Mutating a nanobody against ribosome-binding factor A

Our target is ribosome-binding factor A from Deferribacter, possibly just one domain of it: MEKGYRARRVSELIREELSKLIIYEVKDPLVKSVIITAVKVSNDLSLAKIYFRSYDLEMDLNDVLKGLNRSKGFLRENIKKSLRLKKIPSLEFYIDDVVDEGLKIDNIIKKLHDS

Our starting binder is a nanobody of 126 residues: EVQLQASGGGLVQAGGSLRLSCAASGRTLGRYLMAWFRQAPGKEREFVTAISYSGKKTSYTDSVKGRFTISRDNAKNTVYLEMNSLKPEDTAVYYCATGRYWSSSRIYDENYYSYWGQGTQVTVSS

This is the structural model for those sequences.
């Protein structure tokens, strides 16, 4: 319980700080297109999984991922400075692979009706 | 949600041409990536081609490059597949599907796509 609460709190802080960095500090056009959709921090605070999309639907998300990975050191150091965490999580970036939550629900309903 | 209607299939001799259409309708709003997949009898469904919402990005499986052309008319919410120099190996049911974001690693995976049409049969005789 206590570890789960702390991990969720750190997740929220990282999401907020990362979003600020993207708006104000990042210059790479690929990274500036990023929308952070979720941050999940491990219970031991060693790893932050960061899920993203692009507000530019024409941009190749694999290119955006490469841009994020190139910026990883810069982003981690600024988060470290801002949050003063005892452990500094490693950052891992993931393309948000949930395409449409409403569509997932429709597919489930169809499966239940189309035996 | 989105309903997709694929049409334009039929029987054609090898070397012939067909044009498939995929019309989107329903309550869905926004901009969609569109793809064609095909399934031959006894085989798994496979990627054929995809087009981004603007039409600026396209991808083709190797076996159809130079013979098939994907295009779209966003005013009609319709995607087209021009199929030329058809071969018996192109015989399959052709399905259209919608996704949202372009991803060079994911567009080939049928599980990346959210809505699917019922398909249209293409038969190429020798």
């Amino acid at each position: 319980m206590e570890k789960g609460y702390r991990a969720r709190r750190v997740s929220e802080l990282i999401r907020e700080e990362l979003s600020k960095l993207i708006i104000y500090e990042v210059k790479d056009p690929l990274v500036k297109s990023v929308i952070i959709t979720a941050v999940k921090v491990s219970n031991d605070l060693s790893l932050a999984k960061i899920y993203f999309r692009s507000y530019d639907l024409e941009m190749d998300l694999n290119d955006v991922l490469k841009g994020l990975n190139r910026s990883k050191g810069f982003l981690r150091e600024n988060i470290k400075k801002s949050l003063r965490l005892k452990k500094i999580p490693s950052l891992e970036f993931y393309i948000d692979d949930v395409v449409d939550e409403g569509l997932k629900i429709d597919n489930i309903i169809k499966k239940l009706h189309d035996s | 949600e989105v309903q997709l209607q694929a049409s334009g299939g039929g029987l054609v001799q090898a070397g012939g041409s067909l044009r498939l259409s995929c019309a989107a309708s329903g309550r869905t709003l926004g901009r969609y990536l569109m793809a064609w997949f095909r399934q031959a009898p006894g085989k798994e469904r496979e990627f054929v081609t995809a087009i981004s919402y603007s039409g600026k990005k396209t991808s083709y499986t190797d076996s159809v490059k130079g013979r098939f052309t994907i295009s779209r008319d966003n005013a009609k919410n319709t995607v087209y597949l021009e199929m030329n120099s058809l071969k018996p190996e192109d015989t399959a049911v052709y399905y259209c599907a919608t996704g949202r974001y372009w991803s060079s690693s994911r567009i080939y995976d049928e599980n990346y796509y959210s809505y699917w049409g019922q398909g249209t049969q293409v038969t190429v005789s020798s």

Residues are numbered sequentially along each chain, with no antibody numbering scheme. Every structure and change in binding here is computed by a model, not measured.

The site centres on a target loop and the start of a helix, from Leu57 to Asn62. The binder's CDR2 hydrogen-bonds to target Glu58 through Ser52, Tyr53 and Ser54. In CDR3, Tyr101 lies against target Arg53, Leu57 and Leu61, Trp102 pairs its backbone with that of Leu61, and three serines bond to target Asp60 or Asn62. We compare each variant with the best design so far, which I'll call the parent.

We begin with Y53F/Y101P, and predicted binding moves downward. In the parent, Tyr53 makes a backbone hydrogen bond to target Glu58, and Tyr101 covers the two target leucines. The variant cannot be placed reliably, so we have no new contacts to inspect. Proline removes an aromatic ring and constrains the backbone beside Trp102, a plausible cause, though either mutation could contribute.

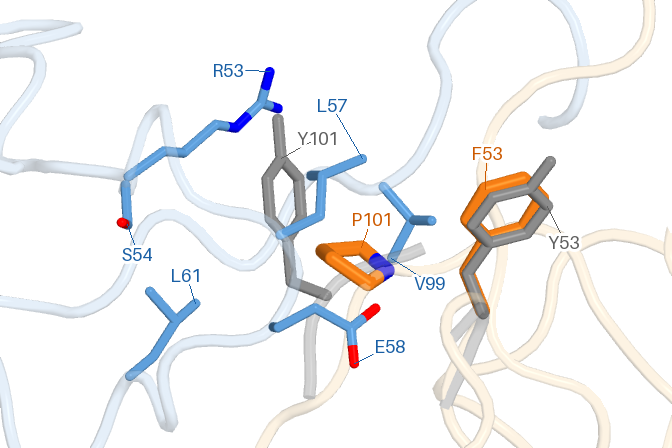
Y101P and Y53F near target Arg53, Leu57, Glu58 and Leu61, with old side chains gray, new ones orange and target residues blue. Each close-up shows one of several predicted models, with close polar atoms joined by dashes; the text counts only contacts that most of the models share.

The S104H/S114V variant is predicted to bind less strongly than the parent. Binder Ser104 bonds to target Asp60 and Asn62, while Ser114, later in CDR3, rests against target Val99. The variant's position is uncertain, but histidine may be too bulky where a small hydroxyl fits. We keep the starting design.

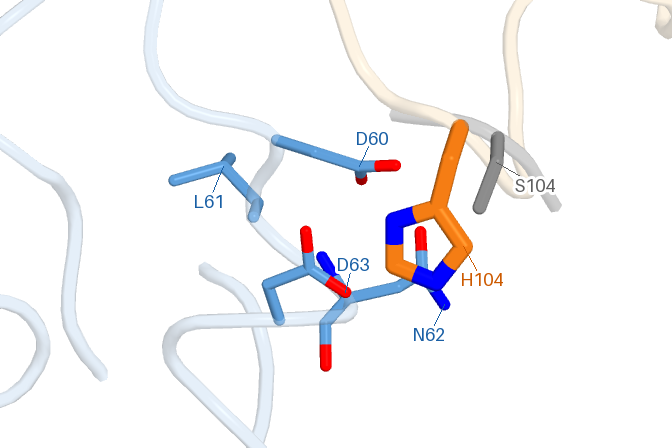
S104H beside target Asp60, Leu61, Asn62 and Asp63.

T28S/S54K shows better predicted binding and becomes the parent. Position 28, in CDR1, has no lasting target contact with either side chain. Lys54 gives up serine's side-chain hydrogen bond to target Glu58 but keeps the backbone bond and the packing. The binder shifts, bringing its Lys56 onto Glu58 and its Lys57 against target Met59. A positive charge may suit this acidic loop, although no salt bridge appears and neither mutation is tested alone.

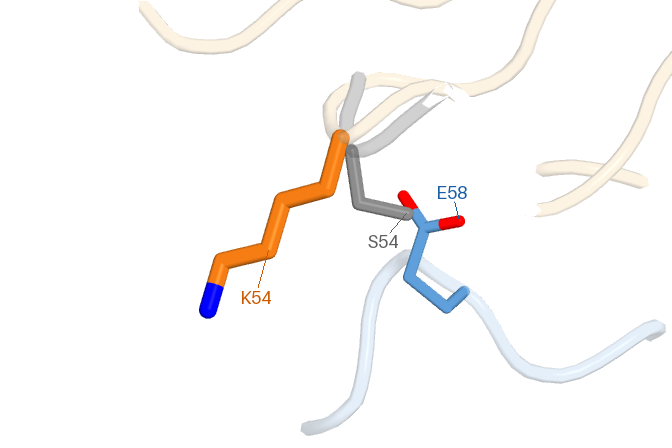
S54K beside target Glu58.

With K54T/S103A, modelled binding stays about level, and the parent stands. Thr54 restores a side-chain hydrogen bond to target Glu58, while the new contacts of binder Lys56 and Lys57 disappear. In CDR3, Ala103 lacks the hydroxyl that bonded to target Asn62 and only grazes the surface. Gains and losses may be cancelling here.

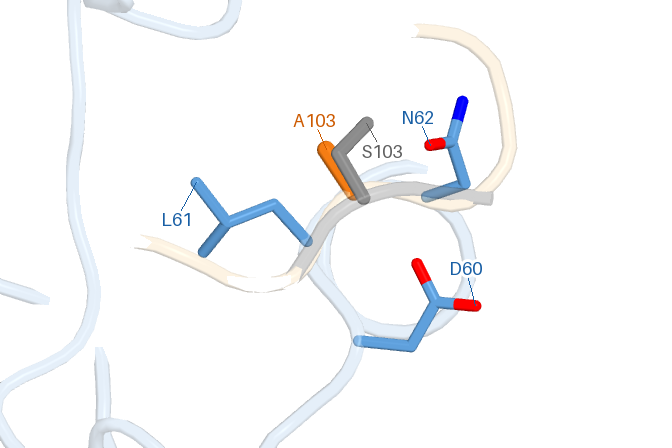
S103A beside target Asp60, Leu61 and Asn62.

Next, Y53E/G55K is expected to bind far less strongly than the parent. Both positions are in CDR2, where Tyr53 has its backbone bond to target Glu58 and Gly55 just brushes that residue. No dependable arrangement emerges for the variant. We can suspect repulsion between the two glutamates, or a turn that needs glycine's flexibility, but we cannot separate them.

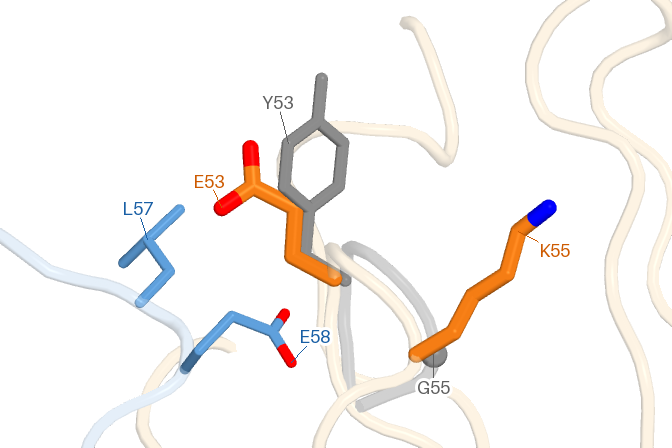
Y53E and G55K near target Leu57 and Glu58.

G55Y/Y101F shows much poorer computed binding. A large ring replaces the glycine next to target Glu58, and binder Tyr101, which sits against target Arg53, Leu57 and Leu61, loses its hydroxyl. The resulting complex is too uncertain to read. Gly55 has now been replaced in two large setbacks, which casts suspicion there, but the hydroxyl may matter too.

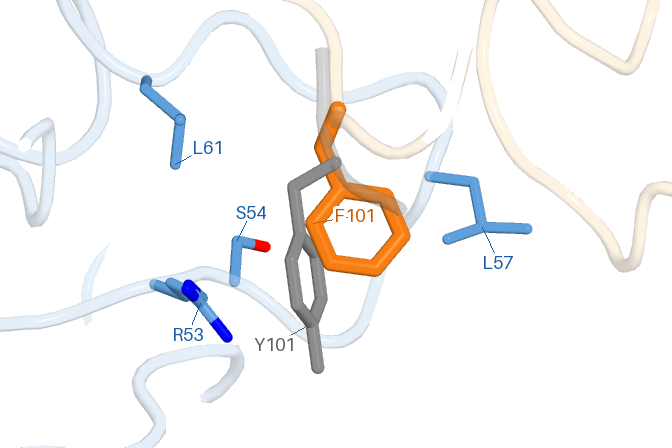
Y101F among target Arg53, Ser54, Leu57 and Leu61.

After Y53N/S103T, predicted binding moves upward, and we carry both mutations forward. Asn53 keeps the backbone bond to target Glu58 and now lies against target Leu57. Where Ser103 bonded to target Asn62, Thr103 bonds to target Asp97 and touches Leu61, as suits a side chain with both a hydroxyl and a methyl group.

The binder also repositions. Its Tyr101 and Tyr112 reach Asp97, and Gly55 gains a backbone bond to Glu58, while Lys57 draws back from target Met59 and Asp60. Engaging Asp97 as another anchor plausibly accounts for the gain, which we can credit only to the pair.

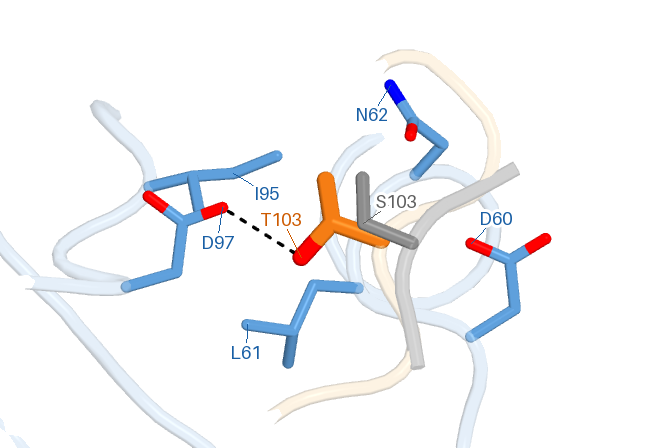
S103T with target Asp60, Leu61, Asn62, Ile95 and Asp97.

R31E/S114N is predicted to bind about as strongly as the parent, and is not kept. Arg31, in CDR1, leans on target Leu57, whereas glutamate only skims Leu57 and Leu103. Position 114 hardly meets target Val99 before or after. Since even a charge reversal is tolerated, these positions seem peripheral.

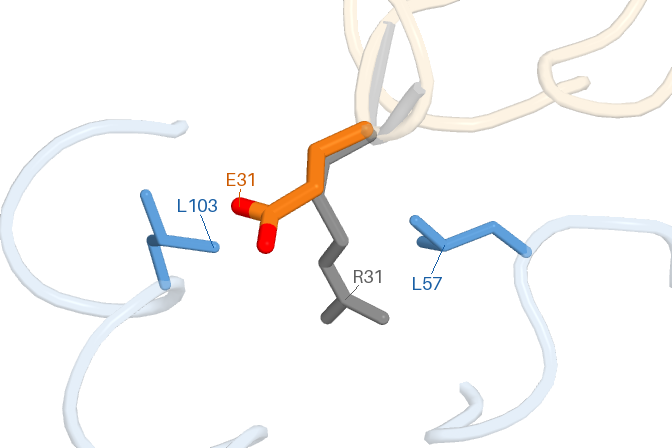
R31E near target Leu57 and Leu103.

K54H/R106H shows essentially unchanged binding in the model, so the parent stays. His54 keeps the backbone bond to target Glu58 but loses the packing, and binder Asn53 loses its own bond there. In CDR3, Arg106 has a salt bridge to target Asp97, which histidine replaces with a hydrogen bond. Apparently neither position strictly needs a full positive charge.

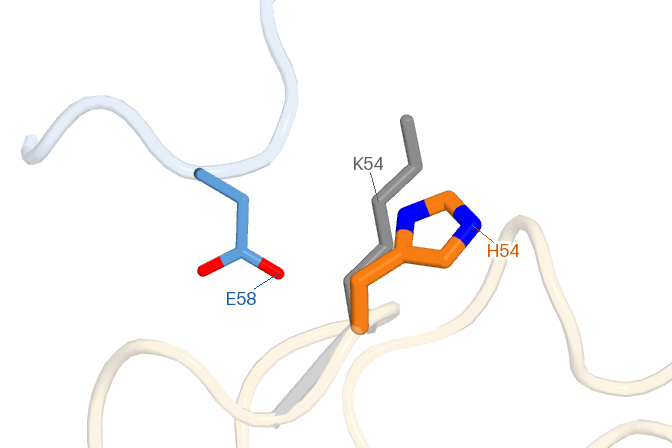
K54H beside target Glu58.

With R31A/Y101R, computed binding falls sharply. Ala31 loses touch with target Leu57. Arg101 still lies against the two target leucines and bonds to the backbone of target Ser54, but it leaves Asp97 and brings a positive charge close to target Arg53. The binder shifts, losing its Gly55 bond to Glu58 and its Thr103 contact with Leu61. Because position 31 tolerated glutamate, the change at 101 is the likelier cause, perhaps through repulsion and loss of the ring.

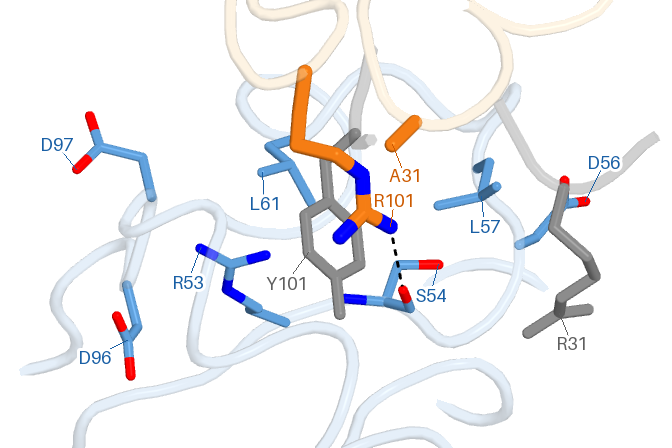
Y101R and R31A with target Arg53, Ser54, Leu57, Leu61 and Asp97.

Y101L/R106P is expected to bind far more weakly than the parent. It removes the ring that spans target Arg53, Leu57, Leu61 and Asp97, along with the arginine that pairs with Asp97. The model finds no convincing placement. Leucine may be a poor substitute for a broad, flat ring, and proline can neither donate a hydrogen bond nor adopt many loop shapes.

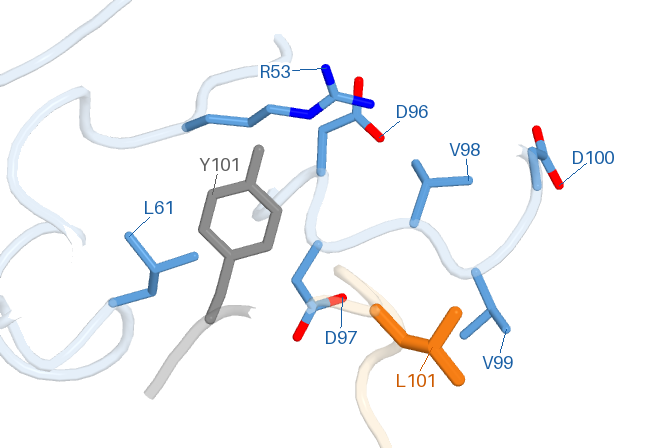
Y101L near target Arg53, Leu61, Asp97 and Val99.

S105D/R106L shows much poorer predicted binding. In the parent, these CDR3 neighbours hold target Asn62 and Asp97 respectively, and the variant's contacts cannot be assigned with confidence. It adds a negative charge and removes a positive one facing an acidic surface, which is probably unfavorable, and leucine has no polar group to offer Asp97.

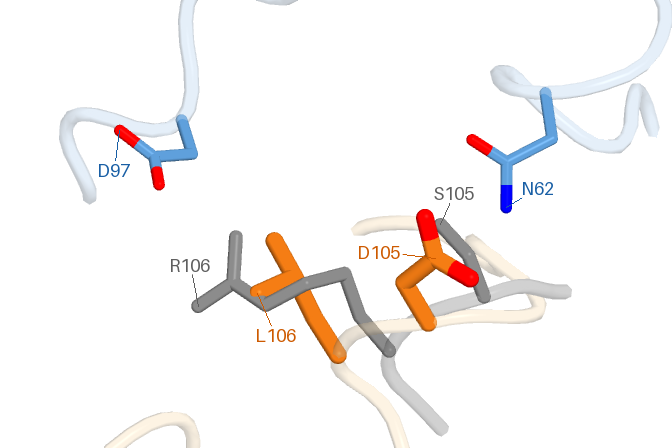
S105D and R106L with target Asn62 and Asp97.

After S104T/S105G, modelled binding moves downward. Thr104 keeps most of serine's bonds to target Asp60 and Asn62 but loses the side-chain bond to Asn62. Ser105 also bonded to Asn62, and glycine makes no stable contact at all. Both mutations thus loosen the hold on the same asparagine, a likely reason for the decline.

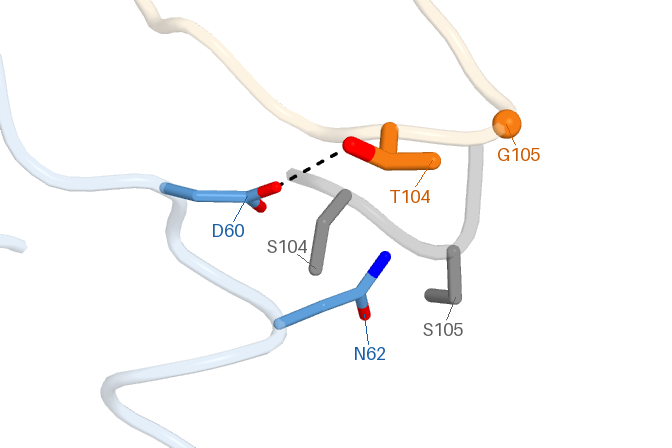
S104T and S105G beside target Asp60 and Asn62.

K57R/D109N is predicted to bind more strongly than the parent, and replaces it. Binder Lys57 only skirted the target loop, whereas Arg57 bonds to the backbone of target Glu58 and lies against Asp60. Arginine's reach and multiple hydrogen-bond donors seem well suited here. Binder Arg106 also settles against target Asp97. Position 109, in CDR3, has no persistent contact either way, though removing its negative charge could help at a distance.

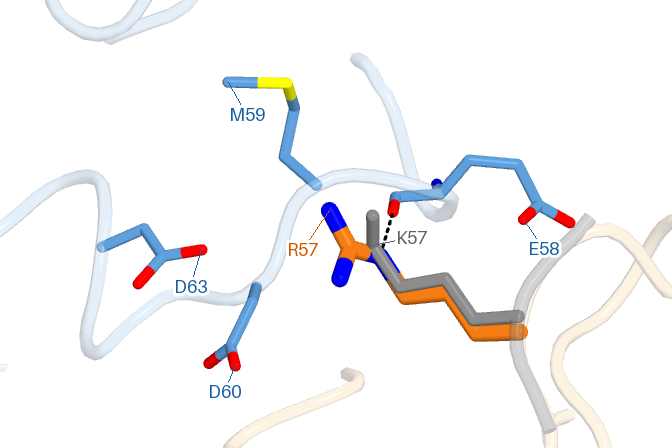
K57R with target Glu58, Met59, Asp60 and Asp63.

R57V/S105H shows far poorer computed binding. The short, nonpolar valine loses arginine's contacts and scarcely reaches target Glu58, while His105 loses serine's hydrogen bond to target Asn62. The binder shifts, and its Gly55 bond to Glu58 goes too. Weakening CDR2 and CDR3 together may explain the size of the drop.

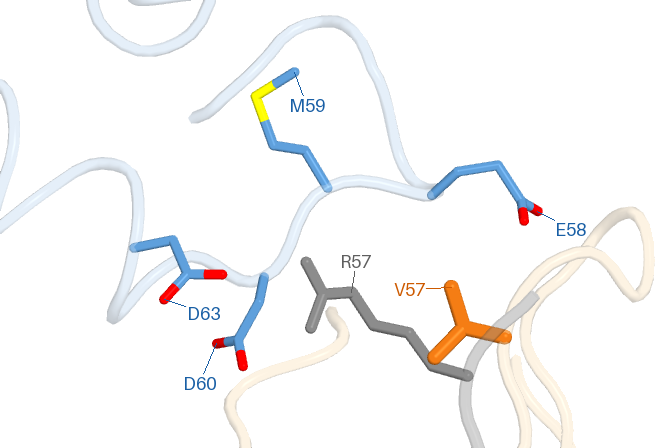
R57V with target Glu58, Met59, Asp60 and Asp63.

The best design overall therefore carries T28S/Y53N/S54K/K57R/S103T/D109N. Its interface is modelled with confidence, and its predicted binding is far better than that of the starting design. Here is its sequence: EVQLQASGGGLVQAGGSLRLSCAASGRSLGRYLMAWFRQAPGKEREFVTAISNKGKRTSYTDSVKGRFTISRDNAKNTVYLEMNSLKPEDTAVYYCATGRYWTSSRIYNENYYSYWGQGTQVTVSS

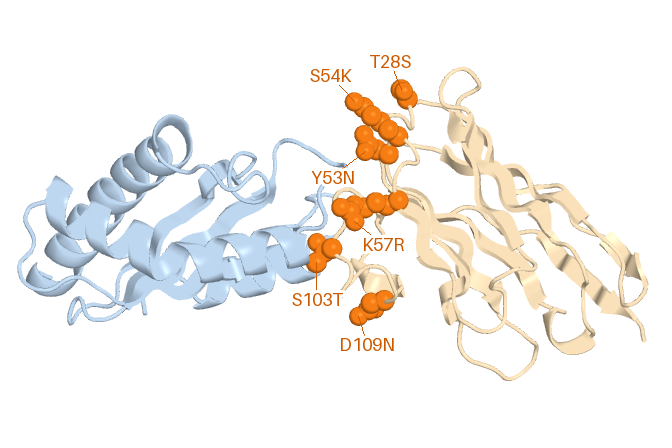
The whole final complex, with the target pale blue, the binder pale orange and side chains that differ from the start as orange spheres.

So what does this target want? The predictions favor a binder that offers hydrogen bonds to its acidic residues and covers its two leucines. In CDR2, positions 52 to 57 surround target Glu58, largely through backbone bonds. The favored combination has serine at 52, asparagine at 53, glycine at 55 and arginine at 57, while 54 accepts lysine, threonine or histidine.

In CDR3, the predictions favor Tyr101 against target Arg53, Leu57 and Leu61, with Trp102 pairing backbones beside it and small serines at 104 and 105 for target Asp60 and Asn62. Binder Thr103, Tyr112 and a hydrogen-bond donor at 106, arginine or histidine, hold target Asp97.

They disfavor replacing binder Tyr101 or Gly55, placing acids at 53 or 105, enlarging or removing the side chains at 104 and 105, and putting nonpolar residues at 57 or 106. Because the mutations always come in pairs, each of these single-position preferences remains an inference.